# Substitutions in a nanobody against endoribonuclease YbeY

Target, bacterial endoribonuclease YbeY: MVSTPVLRKKTEQILNALGCNHHEISIVIMDDLQIKELNHSFRGIDRPTNVLSFPMQEGEFSDITPGLLGDVVISAQTAAREAQEAGITLDERMSQLLIHGILHLVGFDHETSKADADDMETKSCELLRLVEPNPDLAAF

Starting nanobody, numbered sequentially along the chain: EVQLVESGGGLVQTGDSLRLSCAASGSISDFALIAWFRQAPGKQRELVARVLSTGYPYYADFAKVRFTISRDTAKQTVYLQMSSLRPEDTAVYYCAVLYRETMYWGQGTQVTVSS

A model of the two together, with the target as the first chain:
């Protein structure tokens, strides 16, 4: 099962490493049915997904006012299946999804260019090493 | 395109209650989230409260005890119930919704809380 105190501690480490230690994020863990509804409303896609990010602030990371950066919503059911398929622990998969969601909230994007995707992957690996001891974990 | 119209603002005294309304074009059950923001003079816009379509409300610290976000799908309306108002709550209040990756905003309603 996902430990809320552990997830909160990892989130604080990630935000601090990003220079966002005065900001908040909302992390919501839900099931496949719930996240499917959000995925439909947000993306128009009628199926579950592993993680969604809902930014609550506009502009560049350096422009952000104190307050909520946004929401990271993760399906525990999808995360568990993906962890099993990849041969990693659920905690390890949750860390990968959390980092991916947070990076989207602060403005990283892997879909606009290869350079942006490489930047996001590099940052993801850096952050993953802060919160997971397994050196063989790939980003997202 | 989503259109939002806020109402219910005004001048009130410290300690009063006030209910803000936000009428939406279309169905509010289609939005991924519904939110209220506020902007005081000389300050940046800040989140007051938001709720996901699946539940899970979030409130800023200043709002956690005193404010409630809600919705009425029959009326296609979003509400912010504010109680125990203080002068520091003086701001323009904006309704916002997230639909198909886009945040839509109302024009805002002024709330002024006198000492």
């Amino acid at each position: 099962m996902v430990s809320t105190p552990v997830l909160r501690k990892k989130t604080e480490q990630i935000l601090n490493a990003l220079g966002c230690n005065h900001h908040e994020i909302s992390i919501v863990i839900m099931d496949d049915l719930q996240i499917k509804e959000l995925n439909h409303s947000f993306r128009g896609i009628d199926r579950p997904t592993n993680v969604l990010s809902f930014p609550m602030q506009e502009g560049e990371f350096s422009d952000i006012t104190p307050g909520l950066l946004g929401d990271v919503v993760i399906s525990a059911q999808t995360a568990a299946r993906e962890a099993q398929e990849a041969g990693i622990t659920l905690d390890e998969r949750m860390s990968q999804l959390l980092i991916h969601g947070i990076l989207h909230l602060v403005g990283f994007d892997h879909e606009t260019s290869k350079a942006d995707a490489d930047d996001m992957e590099t940052k993801s690996c850096e952050l993953l090493r802060l919160v997971e001891p397994n050196p063989d974990l790939a980003a997202f | 395109e989503v259109q939002l119209v806020e109402s219910g603002g005004g001048l009130v005294q410290t300690g009063d209650s006030l209910r803000l309304s936000c009428a939406a074009s279309g169905s509010i059950s289609d939005f991924a989230l519904i939110a209220w923001f506020r902007q005081a003079p000389g300050k940046q816009r800040e989140l007051v409260a938001r709720v996901l379509s699946t539940g899970y409300p979030y409130y800023a610290d200043f709002a956690k005890v005193r404010f409630t976000i809600s919705r009425d799908t029959a009326k296609q309306t979003v509400y912010l119930q504010m109680s125990s108002l203080r002068p520091e709550d003086t701001a323009v209040y904006y309704c916002a919704v997230l639909y198909r990756e886009t945040m839509y905003w109302g024009q805002g309603t002024q709330v002024t809380v006198s000492s």

Nothing here is measured in a laboratory; every structure and outcome is a computed prediction.

## L98Y

The predicted effect of L98Y on binding is favorable. In the binder's CDR3, leucine lies against target F42 and F54. Tyrosine keeps both contacts, reaches target P55 and hydrogen bonds to its backbone, so a ring with a polar tip appears to suit this aromatic patch. Elsewhere, binder R50 meets target M56 and binder E101 forms a salt bridge with target R43, while binder D30 loses a hydrogen bond. This variant becomes the template.

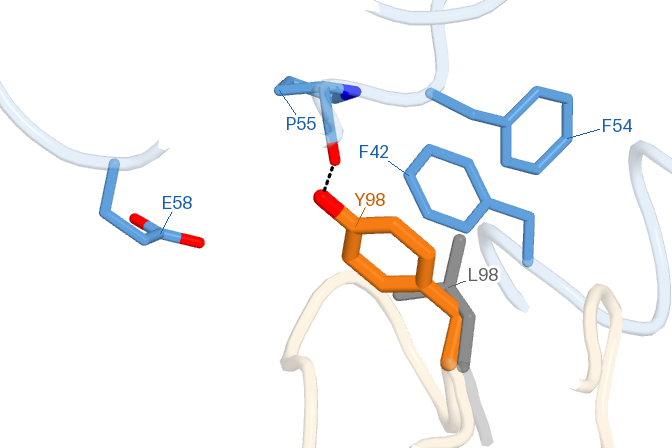
L98Y beside target F42, F54 and P55, with the old side chain in gray, the new one in orange and target residues in blue. These views use one predicted model apiece and draw its polar contacts as dashes; the text goes by what most predictions agree on, which may be fewer bonds.

## Y58D

The computed consequence of Y58D is greatly weakened binding. In CDR2, the template's tyrosine hydrogen bonds to target E24 and rests on target L68. Aspartate does neither and only grazes target S26. It also brings a negative charge toward the acidic E24, which probably adds to the cost. Y58 is retained.

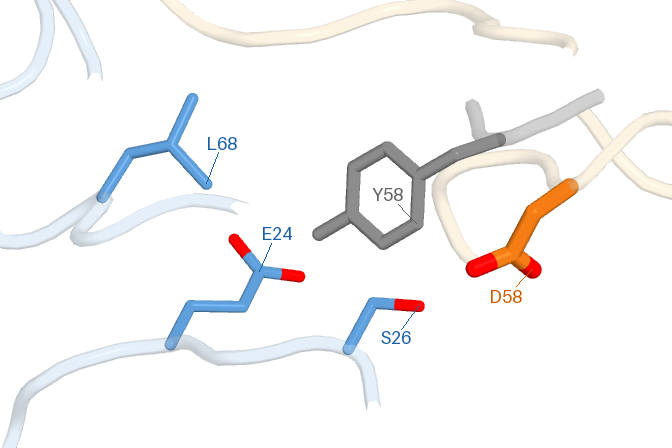
Y58D with target E24, S26 and L68.

## T54S

Predicted affinity for the T54S variant goes down. The CDR2 threonine sits against Q34, E37 and L38 on a target helix, whereas serine, one methyl group smaller, only brushes target M30 and L38. Binder Y56 also loses its hydrogen bond to Q34. The methyl group likely supplies useful packing, and the template keeps T54.

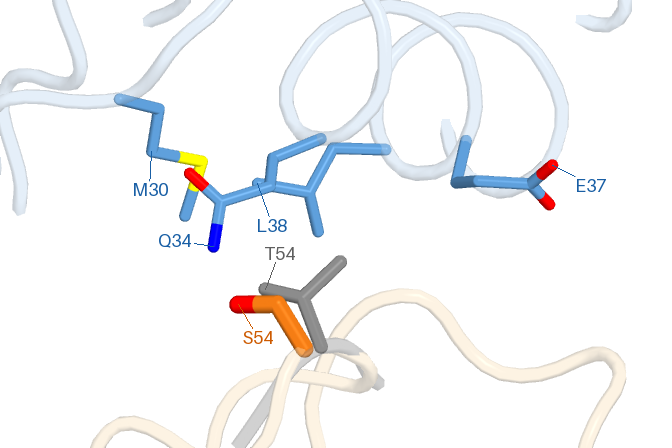
T54S with target M30, Q34, E37 and L38.

## Y58G

Modelling suggests that Y58G hinders recognition of the target. Without a side chain, the position gives up its contacts with target E24 and L68, and nearby binder Y56 loses its packing on target M30 and its bond to Q34. The penalty is smaller than with aspartate, which suggests that a negative charge here costs more than an empty space. The template is unchanged.

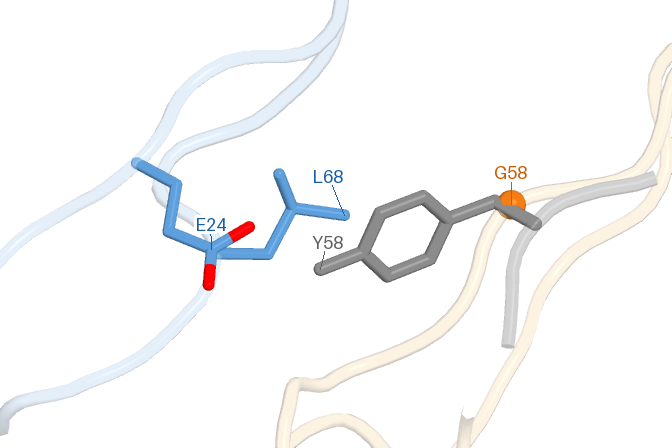
Y58G with target E24 and L68.

## A32M

The A32M variant is predicted to bind far more weakly than the template. The CDR1 alanine fits against target S41, F42 and F54. Methionine keeps these neighbors and adds target L38, but binder L33 loses touch with F54 and binder Y56 loses its bond to Q34. The longer side chain may disturb an already close fit, so alanine stays.

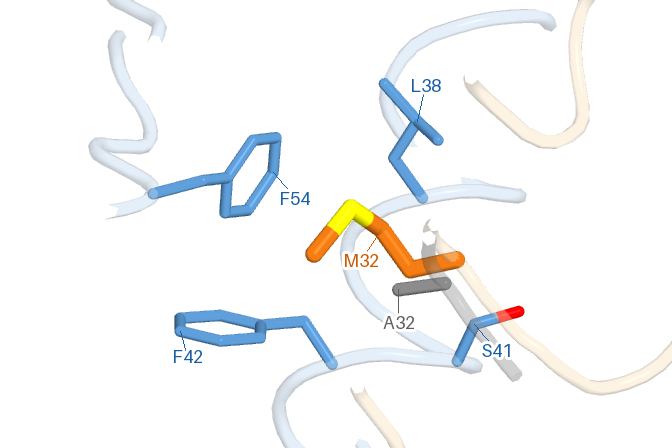
A32M with target L38, S41, F42 and F54.

## Y98I

For Y98I, the expected effect on binding is unfavorable. Isoleucine still meets target F42 and F54, much as the original leucine does, but it neither reaches target P55 nor bonds to its backbone. Binder R50 also parts from target M56. Hydrophobic contact with the two phenylalanines seems to supply only part of what tyrosine offers, and Y98 remains.

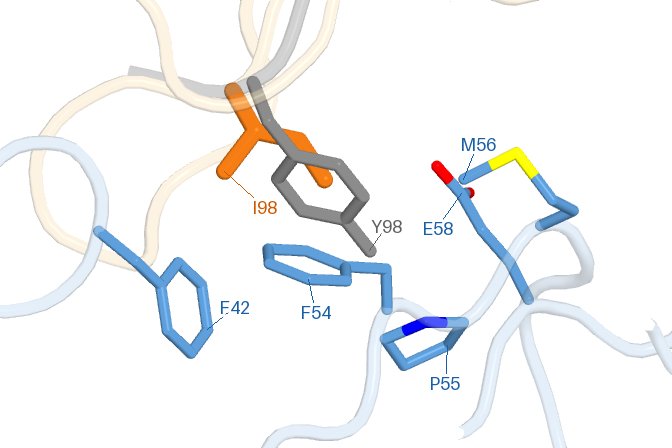
Y98I with target F42, F54, P55 and M56.

## S53R

The predicted consequence of S53R is essentially preserved binding. This CDR2 serine makes only glancing contact with target E37, L38 and S41. Arginine forms a hydrogen bond to S41 but no salt bridge with E37. A bond at the margin of an interface may repay little more than the cost of ordering a flexible side chain. The substitution is not carried forward.

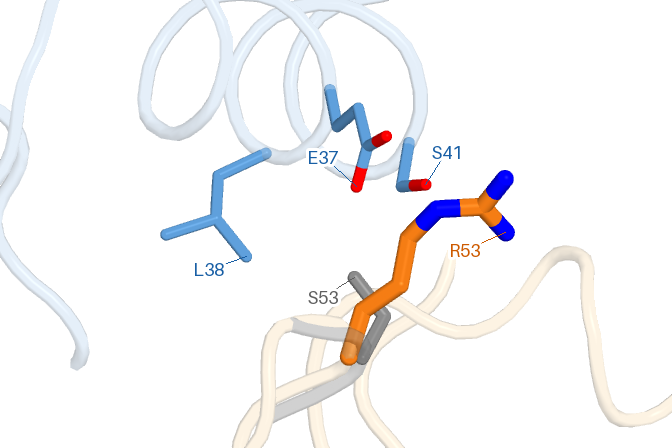
S53R with target E37, L38 and S41.

## Y56F

Computed affinity for the Y56F variant stays about the same. Phenylalanine preserves this CDR2 residue's packing on V28 and M30, both in a target strand, but has no hydroxyl to bond with target Q34. The ring therefore appears to do most of the work, and loss of the same bond is unlikely to explain the T54S or A32M results by itself. The template keeps tyrosine.

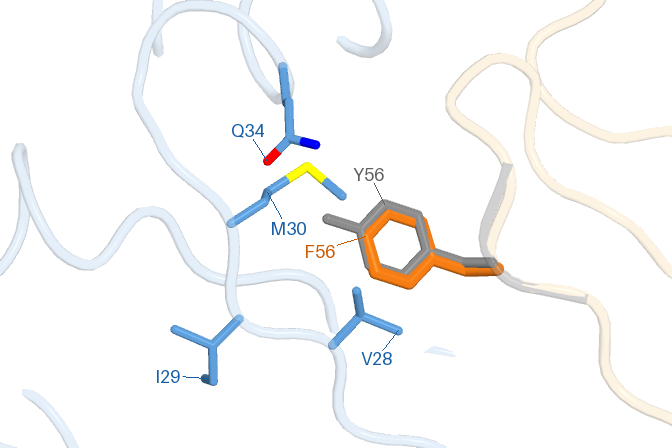
Y56F with target V28, M30 and Q34.

## Y98G

The prediction is that Y98G severely hinders recognition of the target. Glycine retains only a faint contact with target F42, giving up F54 and P55, and binder A32 also loses contact with F54. Binder R100 gains a backbone hydrogen bond to F42, but this apparently cannot make up for leaving the aromatic patch uncovered. Y98 is kept.

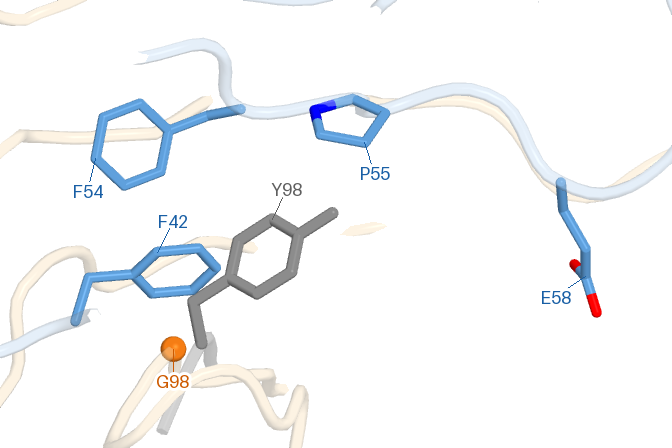
Y98G with target F42, F54 and P55.

## Y98F

In the models, the Y98F variant binds far more weakly than the template. The ring still lies against target F42, F54 and P55, and binder W105 gains a contact with target E58, but the hydrogen bond to the P55 backbone disappears. This points to an important role for the hydroxyl, unlike that of binder Y56. The contacts do not explain why phenylalanine fares worse than isoleucine, which also lacks the bond. The template is unchanged.

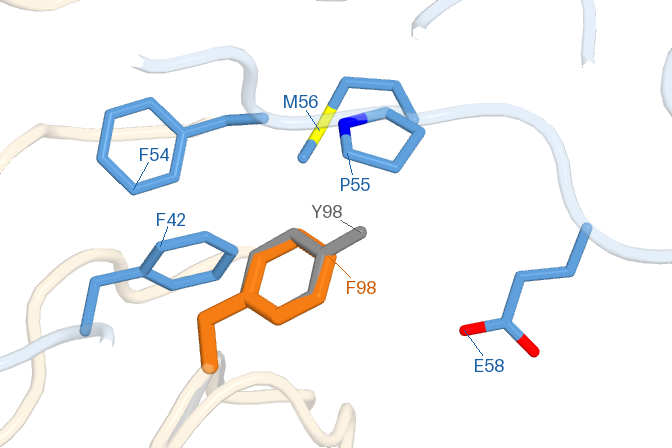
Y98F with target F42, F54 and P55.

## A32Y

The modelled effect of A32Y on binding is unfavorable. Tyrosine leaves alanine's target partners S41 and F42, keeps F54 and extends to M30, L38, D71 and V73. Meanwhile, binder L33 loses target F54, and binder Y56 loses target V28 and M30. As with methionine, a larger residue seems to win contacts at its neighbors' expense, although size alone cannot explain why tyrosine costs less. A32 remains.

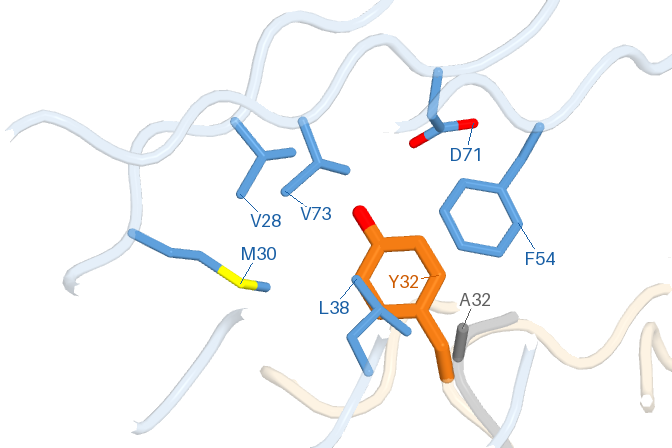
A32Y with target M30, L38, F54, D71 and V73, the old binder laid onto the new pose.

## L33R

The expected consequence of L33R is greatly weakened binding. The CDR1 leucine rests on the nonpolar side chains of target F54 and M56. With arginine, no reliable arrangement of the complex emerges, so its contacts cannot be described. A plausible cause is the difficulty of burying a long, charged side chain on this hydrophobic surface. The template keeps L33.

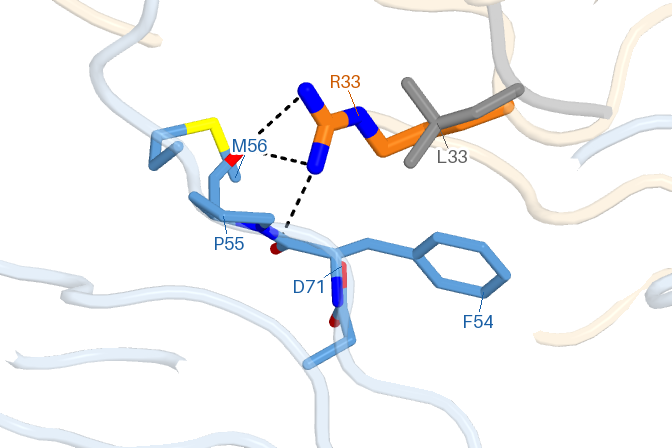
L33R with target F54, P55, M56 and D71.

## T54L

Predicted affinity for the T54L variant is little changed. Leucine keeps contact with target Q34 and trades E37 and L38 for M30, while binder Y56 again loses its bond to Q34. Taken with T54S, this suggests that the position needs some nonpolar bulk but can do without a hydroxyl. With no clear gain, threonine stays.

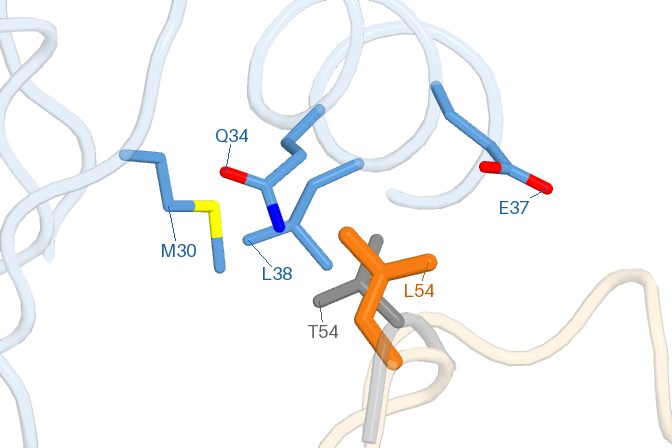
T54L with target M30, Q34, E37 and L38.

## L52Q

Modelling indicates that L52Q strongly hinders recognition of the target. In the template, this CDR2 leucine presses against target L38. The glutamine variant has no dependable binding pose, so the explanation is tentative. Glutamine is similar in size, but its amide needs hydrogen bonding partners that a leucine surface cannot offer. L52 is retained.

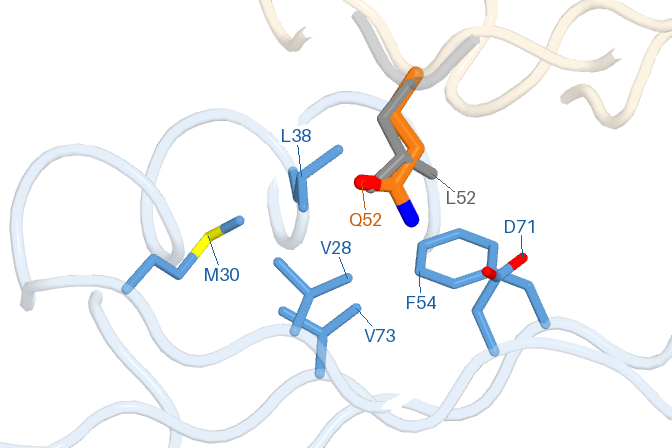
L52Q with target V28, M30, L38 and F54, the variant laid onto the earlier design's pose.

## R50K

The R50K variant is expected to bind more weakly than the template. The CDR2 arginine forms a salt bridge with target D71, hydrogen bonds to target S26 and lies against target M56. Lysine keeps the salt bridge and touches target L68 but loses S26 and M56. Charge alone thus seems insufficient, probably because arginine's broad guanidinium group can serve several partners at once. R50 stays.

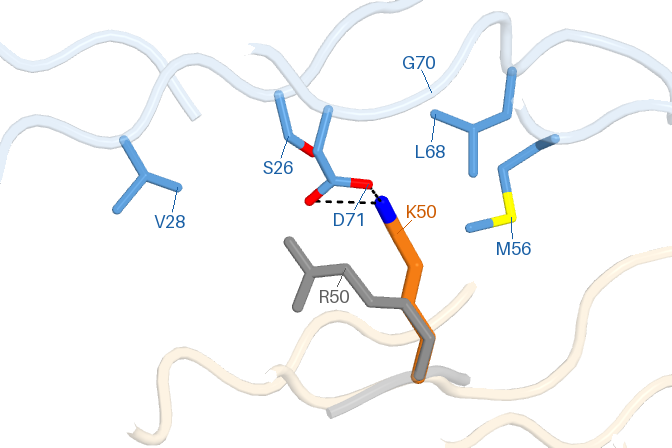
R50K with target S26, M56, L68 and D71.

## Y98D

The computed effect of Y98D on binding is strongly unfavorable. Aspartate touches target F42 but loses F54 and P55, including the backbone hydrogen bond. Polarity is apparently no substitute for tyrosine's shape: the short carboxylate covers little of the aromatic surface and is likely costly to bury. The template keeps Y98.

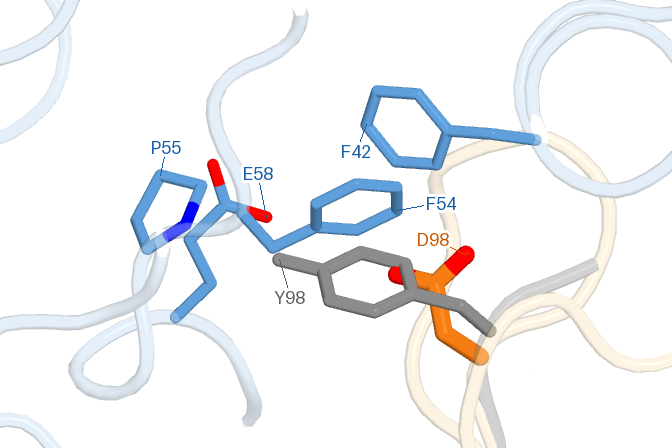
Y98D with target F42, F54 and P55.

## Y58R

The modelled consequence of Y58R is strengthened binding. Arginine replaces tyrosine's hydrogen bond to target E24 with a salt bridge and lies against target S26 instead of L68. The gain comes even though binder E101 loses its salt bridge with target R43. Charge complementarity with E24 would account for the whole series, in which arginine leads, followed by tyrosine, glycine and aspartate. This variant becomes the template.

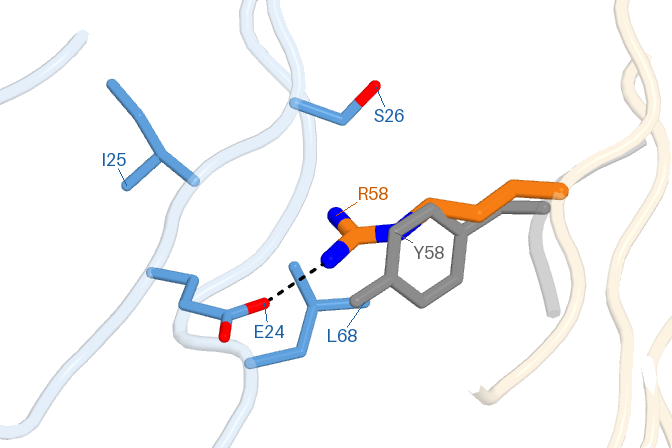
Y58R with target E24, S26 and L68.

## The resulting design

The best design overall is L98Y/Y58R, which has a confidently modelled interface and is predicted to bind more strongly than the starting nanobody.

Its sequence is: EVQLVESGGGLVQTGDSLRLSCAASGSISDFALIAWFRQAPGKQRELVARVLSTGYPRYADFAKVRFTISRDTAKQTVYLQMSSLRPEDTAVYYCAVYYRETMYWGQGTQVTVSS

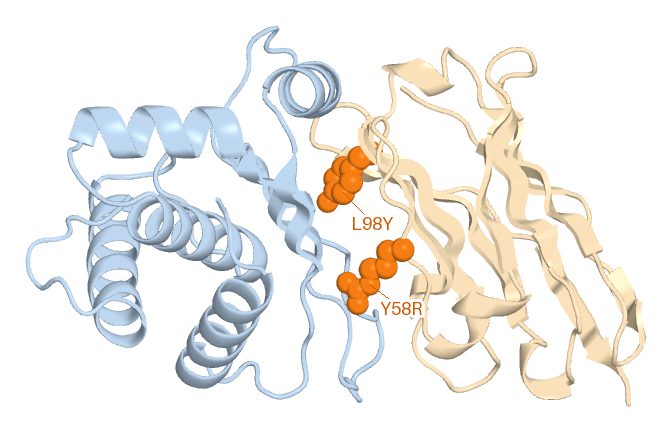
The whole final complex, with the target in pale blue, the binder in pale orange and the side chains of L98Y/Y58R as orange spheres.

## What this target wants from a binder

The predictions favor a closely fitted hydrophobic center over target L38, F42, F54 and M56. Binder position 98 does best with tyrosine, which covers the two phenylalanines and bonds to the backbone of target P55. Positions 33 and 52 favor their nonpolar leucines, and position 32 favors the small alanine.

Beside this center, the predictions favor arginine at binder position 50, facing target D71 and S26, and at position 58, facing target E24. Position 56 accepts either tyrosine or phenylalanine over target V28 and M30, position 54 accepts threonine or leucine, and position 53 tolerates arginine without clear benefit. Binder R100 and E101 also hydrogen bond to the target backbone from H40 to F42, although no variant tests their contribution.

The models argue against arginine at binder position 33, glutamine at 52, extra bulk at 32, and shortening position 54 to serine. They also disfavor lysine at 50, glycine or especially aspartate at 58, and every tested alternative to Y98, even phenylalanine.